User: The target is a bacterial RelE/StbE replicon stabilization toxin: MYEIKFSRKAAKFYQKVDTTTVRRLNAALSILAEDPFSHHSIKRLSGELKGSYRIRIGGIRIIYSVDDSQKIVYIEVIGFRGDVYKK

The starting design is an 80-residue minibinder: MSNMSKRERLKEILELIKKAKKGDKEALKEALRKAKEYAEETGDIENSGVLDVMLKHGIAPEDFEAIVKVVKAFVLGALQ

Co-folded model of the target and the binder:
């Protein structure tokens, strides 16, 4: 089981969202705590975010990194998918 | 001595999580409160804020197992 640590940005996002979003985030975090690599909603990122991962649950995504030697998941950024499509 | 007090507090949280896994909602709420207090005392302001949100939003039956796993993930590092 992996330890979870929040970045400041991710913690601020978590604290400002509604209850439905909190529930989806908790479900995603429970997945990452058990296995941050294998779930079908997980993808490894490329380009400037190479070495990071993304999990999608509903309309949200979590960008995270993993220290597999210490068994720590670092929750780096949380956002809505709509923010990706807006200019 | 002070390390043993920290380990005793974390063991208490893990015992509450054990009860929560058996369906005890009040044990889960207490585990969340104690985990939040521990995070505050150790300077983990980010995780403390996340735990506070879990407490304030309440624990719906469908979220119970996810929250049990997440709170355990927040305290596991302190035992190593």
């Amino acid at each position: 089981m992996y330890e979870i640590k929040f970045s400041r940005k991710a913690a601020k996002f978590y604290q400002k969202v509604d209850t439905t979003t909190v529930r989806r985030l908790n479900a995603a975090l429970s997945i990452l705590a058990e296995d941050p690599f294998s779930h079908h909603s997980i993808k490894r990122l490329s380009g400037e975010l190479k070495g990071s991962y993304r999990i999608r649950i509903g309309g949200i995504r979590i960008i995270y990194s993993v220290d597999d030697s210490q068994k720590i998941v670092y929750i780096e950024v949380i956002g809505f998918r709509g923010d990706v499509y807006k200019k | 001595m002070s390390n043993m007090s920290k380990r005793e507090r974390l063991k208490e949280i893990l015992e509450l999580i054990k009860k929560a896994k058996k369906g005890d909602k009040e044990a889960l709420k207490e585990a969340l409160r104690k985990a939040k207090e521990y995070a505050e005392e150790t300077g983990d302001i980010e995780n403390s804020g996340v735990l506070d949100v879990m407490l304030k939003h309440g624990i719906a039956p469908e979220d119970f197992e996810a929250i049990v796993k997440v709170v355990k993930a927040f305290v596991l590092g302190a035992l190593q």

Where do they meet?

Model: The binder's third and fourth helices cover the target's N-terminal strand, around I4 and F6, and the helical surface from R8 to E34. The site has a hydrophobic center, including target F6, Y14 and L29, bordered by charged residues such as R23 and E34. All structures and outcomes here are computed predictions, not laboratory measurements.

User: What happens with V to L at position 70 and A to F at position 73, both in helix 4?

Model: Predicted affinity falls sharply. Binder V70 originally rests against target L29 and S30, while binder A73 touches target I4 and shares a backbone hydrogen bond with it. The variant cannot be placed reliably. Crowding is a plausible cause, but neither substitution can be blamed individually.

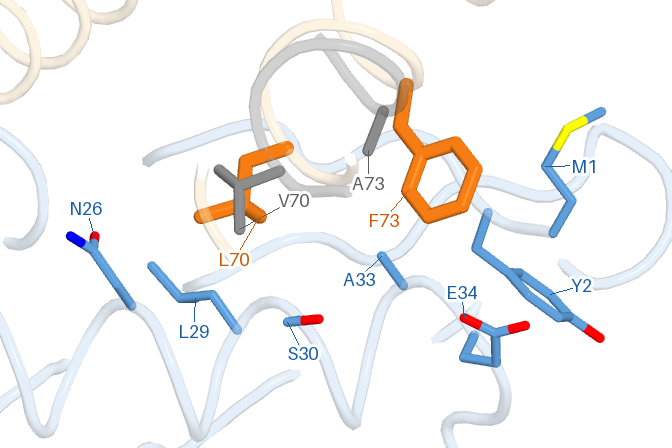
Binder V to L at position 70 and A to F at position 73, with old side chains gray, new ones orange, and target residues, including L29, S30 and A33, blue. The close-ups each come from a single predicted structure, whose polar contacts are dashed; the discussion ignores those that don't recur across predictions.

User: How about A to D at position 60, in the loop before helix 4?

Model: Predicted affinity is essentially unchanged, so the starting sequence remains the working design. Alanine only grazes target R23, whereas aspartate forms a salt bridge with it. The cost of pulling water away from the charges may cancel their attraction.

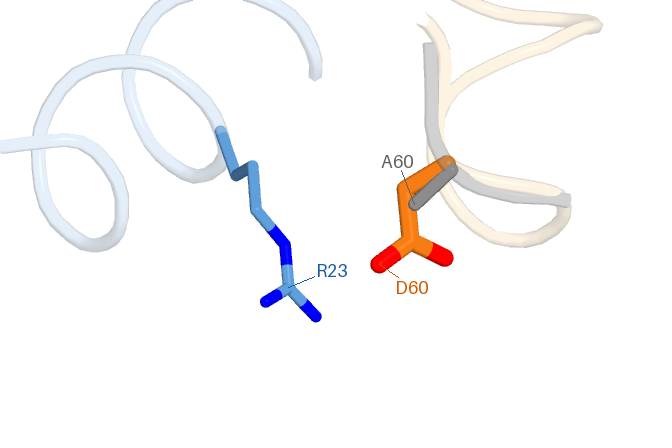
Binder A to D at position 60, beside target R23.

User: And V to R at position 70 with F to H at position 74?

Model: This is a large predicted loss. Binder V70 meets target L29 and S30, and binder F74 lies against target I4 and F6. With both replaced, no dependable binding arrangement emerges. Polar side chains probably suit this greasy patch poorly, though their separate effects are unknown.

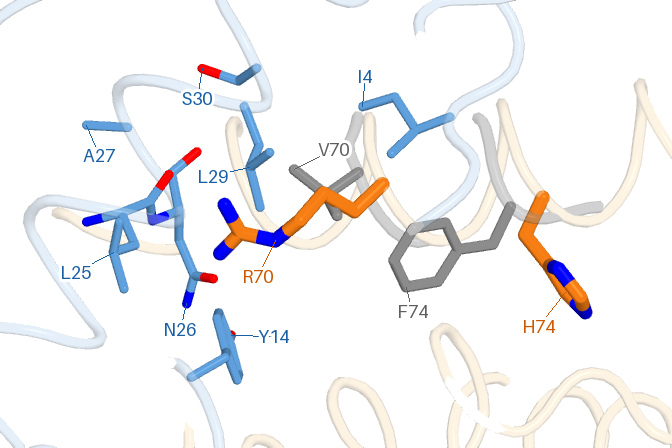
Binder V to R at position 70 and F to H at position 74, overlaid on the earlier design's pose near target I4, Y14, L29 and S30.

User: What does K to E at position 69, in helix 4, do?

Model: It is predicted to diminish binding greatly. The lysine contacts target S30 and forms a salt bridge with target E34. The variant's placement is uncertain, but reversing the charge would be expected to turn that attraction into repulsion.

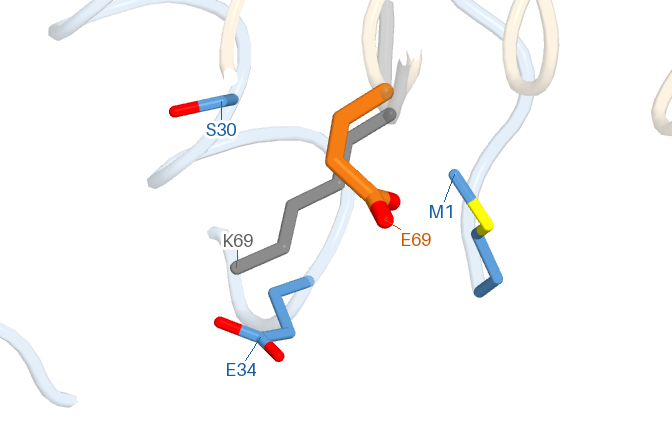
Binder K to E at position 69, with target M1, S30 and E34.

User: What about I to Q at position 67 with A to L at position 73, in the same helix?

Model: That design is far inferior by the score. Binder I67 only brushes target N26, and binder A73 sits close against the target strand at I4. The new contacts cannot be assigned with confidence. Leucine may be too bulky there, glutamine may disturb the binder's own packing, or both.

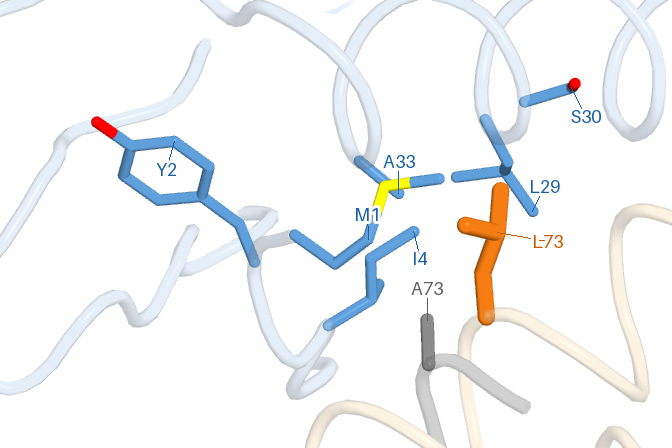
Binder A to L at position 73, with target residues including M1, I4 and L29.

User: In helix 3, how does V to W at position 50 fare?

Model: The modelled interface deteriorates severely. Valine nestles among target F6, A11 and Y14, while the tryptophan variant has no well-defined position on the target. Its double ring probably needs more room than this recess offers.

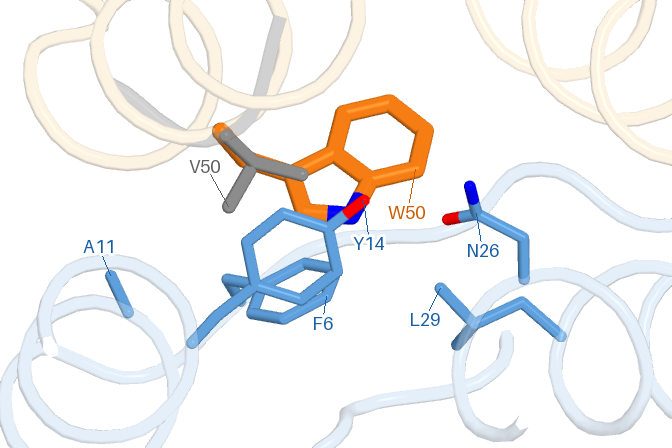
Binder V to W at position 50, superimposed on the earlier design's pose near target F6, A11 and Y14.

User: And V to L at position 50?

Model: Predicted affinity again falls steeply, and no trustworthy arrangement replaces valine's fit against target F6, A11 and Y14. Leucine is also hydrophobic, but it is one carbon larger and branches farther from the backbone, which suggests that this spot selects for size and shape.

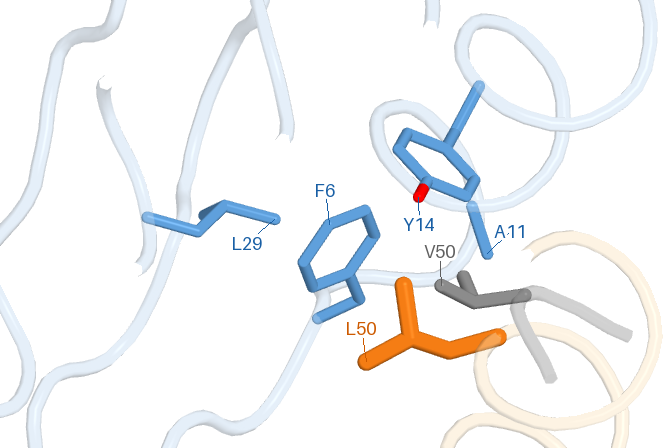
Binder V to L at position 50, among target F6, A11, Y14 and L29.

User: What about V to A at position 53, a turn farther along?

Model: This is a predicted gain, and it becomes the working design. Valine touches target Y14, Q15 and V22; alanine keeps Y14 and Q15 but gives up V22. Losing a contact does not itself explain the gain, though a smaller side chain may let the helix settle more comfortably.

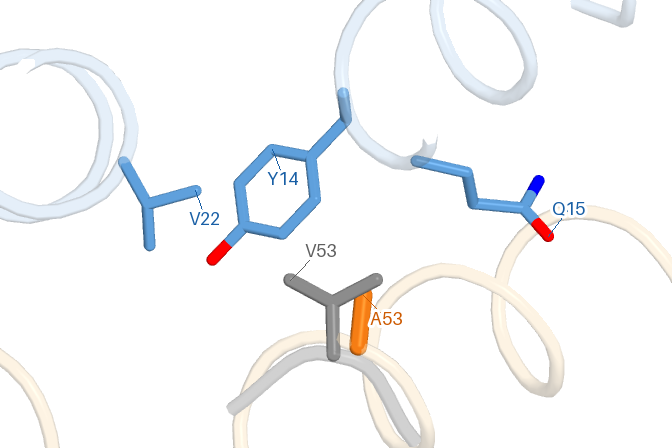
Binder V to A at position 53, facing target Y14, Q15 and V22.

User: What follows from K to L at position 72, in helix 4?

Model: A large predicted loss follows. Lysine lies against target M1, and the leucine variant cannot be positioned with any certainty. That contact offers little explanation, since leucine ordinarily suits a methionine neighbor.

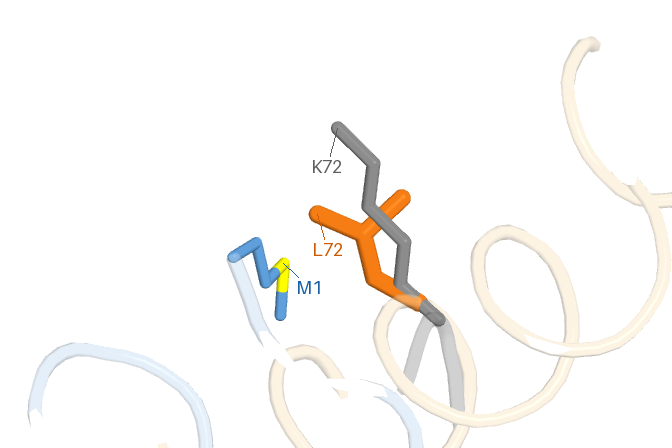
Binder K to L at position 72, overlaid on the earlier design's pose beside target M1.

User: And E to K at position 65, earlier in that helix?

Model: It is about level with the working design by the score, and is not kept. Neither side chain makes lasting contact with the target, which probably explains why this charge reversal is tolerated.

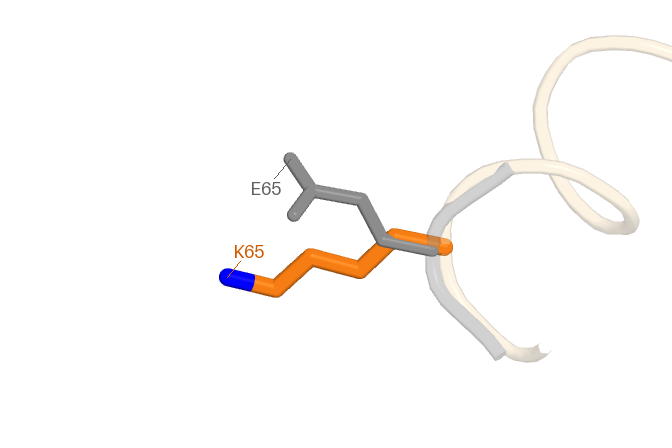
Binder E to K at position 65, with no target residue near enough to draw.

User: How do D to Q at position 63 and L to E at position 76, toward opposite ends of helix 4, fare together?

Model: The modelled interface improves, and both substitutions join A53 in the working design. Binder D63 forms a salt bridge with target R23. Glutamine still lies against R23, but trades the bridge for hydrogen bonds to that residue's backbone and to target N26. Binder position 76 touches target M1 before and after. The new hydrogen bonds are a plausible explanation, but the gain belongs to the pair.

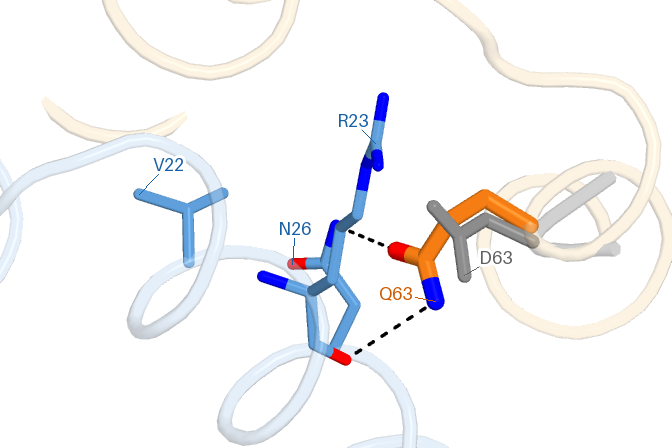
Binder D to Q at position 63, with target V22, R23 and N26.

User: What does H to W at position 57, in helix 3, do?

Model: It is predicted to diminish binding severely. Histidine fits against target D18, T19 and V22 and hydrogen-bonds to T19. The variant yields no reliable complex, perhaps because the larger ring cannot reproduce that compact polar fit.

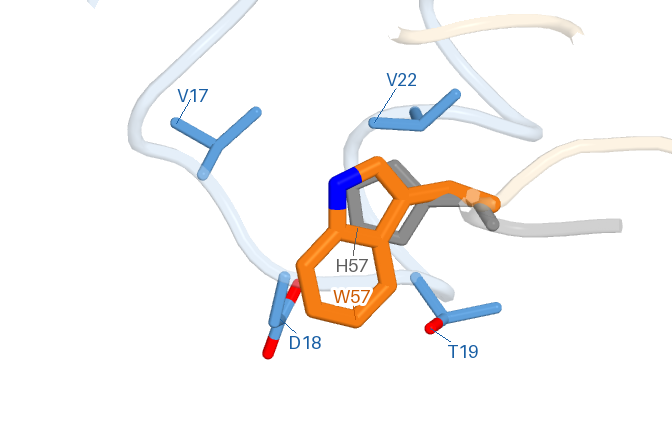
Binder H to W at position 57, near target V17, D18, T19 and V22.

User: How about V to M at position 50?

Model: The design is far inferior by the score. Valine's contacts with target F6, A11 and Y14 give way to an uncertain placement. Even flexible methionine fares like leucine and tryptophan, supporting the inference that this recess needs a short side chain.

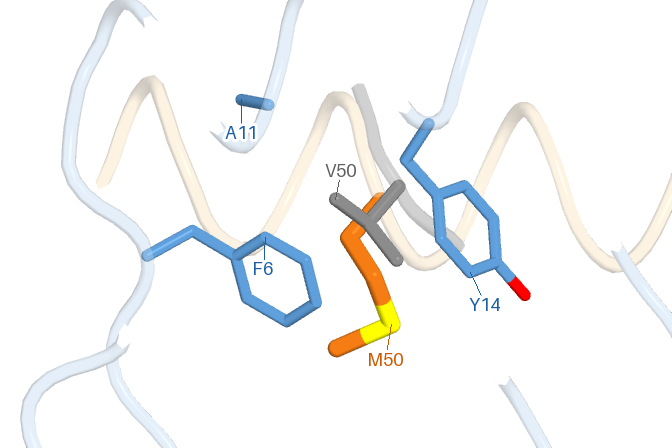
Binder V to M at position 50, among target F6, A11 and Y14.

User: And I to H at position 67?

Model: Predicted affinity falls a long way. Where isoleucine skims target N26, histidine hydrogen-bonds to it, and binder H57 gains a hydrogen bond to the backbone of target V17. However, binder Q63 loses its bond to N26. That exchange, or poorer packing within the binder once isoleucine is gone, may outweigh the added bonds.

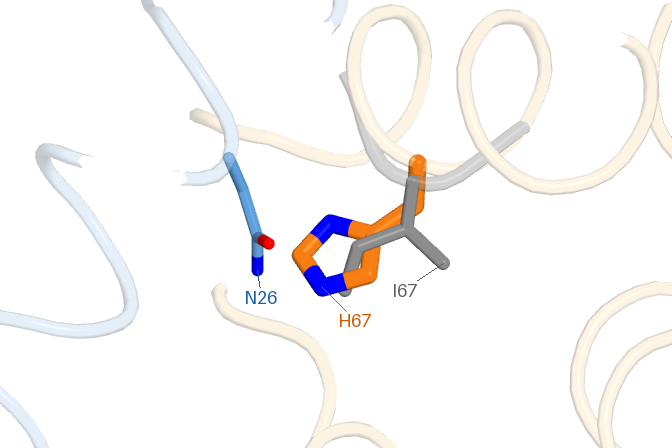
Binder I to H at position 67, beside target N26.

User: What happens with V to I at position 70?

Model: Predicted affinity rises, and the working design takes on I70. Isoleucine keeps valine's contacts with target L29 and S30 and also reaches target N26. Elsewhere, binder D44 loses a salt bridge with target K5, and binder N47 loses its hydrogen bond to the backbone of target F6. The extra carbon probably fills spare room while preserving valine's branching near the backbone. Leucine and arginine lack that branching, but they appear only in paired substitutions, so the comparison is tentative.

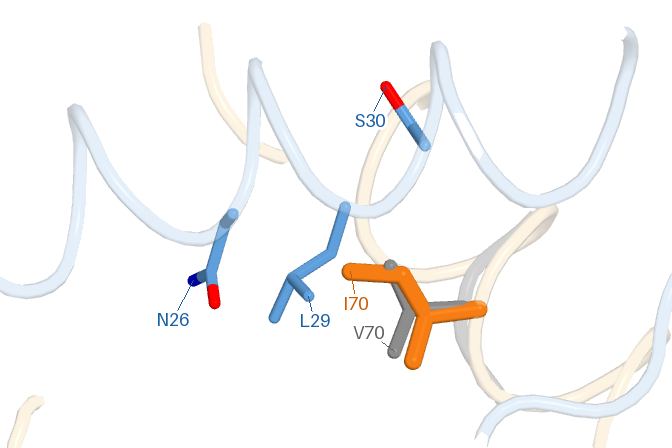
Binder V to I at position 70, against target N26, L29 and S30.

User: And D to M at position 44, in the loop before helix 3?

Model: It is predicted to boost binding and is carried forward. Neither the working design's aspartate nor the methionine holds a steady contact with the target. Elsewhere, binder N47 gains contact with target F6, and binder M54 with target Y14 and N26. Binder A53 parts from target Q15, and binder E62 loses its salt bridge with target R23. The effect may be an indirect shift in how the binder sits, but the contacts do not establish a cause.

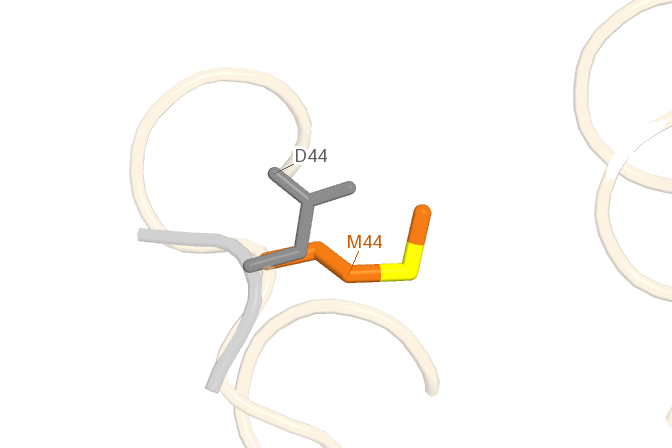
Binder D to M at position 44, with no target residue close enough to show.

User: Which design is best overall?

Model: The working design carrying M44, A53, Q63, I70 and E76 is far superior to the start by the score, and its interface is confidently predicted. Its sequence is: MSNMSKRERLKEILELIKKAKKGDKEALKEALRKAKEYAEETGMIENSGVLDAMLKHGIAPEQFEAIVKIVKAFVEGALQ

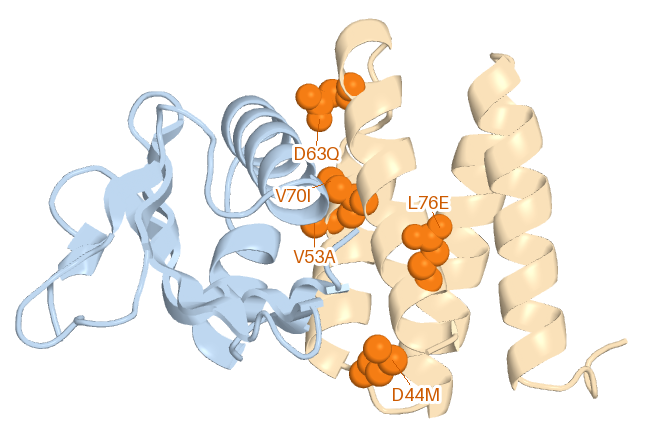
The whole final complex, with the target pale blue, the binder pale orange, and side chains that differ from the start as orange spheres.

User: What does this target want from a binder?

Model: The predictions favor closely sized hydrophobic side chains bordered by well-placed polar ones. On binder helix 3, that means compact V50 among target F6, A11 and Y14, with small A53 and flexible M54 against Y14. Binder E46 lies along target F6, R8 and A11, while binder N47 and H57 hydrogen-bond to the target's I4 backbone and T19, respectively.

On helix 4, they favor branched I70 against target N26, L29 and S30, positive K69 opposite target E34, and K72 and small A73 beside target M1. Binder Q63, favored together with E76, supplies hydrogen bonds to target R23 and N26. Isoleucine at binder position 67 and methionine at 44 are preferred despite little direct contact.

In the binder, the predictions argue against larger residues at 50, tryptophan at 57, histidine at 67, negative charge at 69 and leucine at 72. Bulk at 73 and polar residues at 70 and 74 also look unfavorable, though only paired substitutions support that. An added salt bridge or hydrogen bond does not by itself ensure a predicted gain.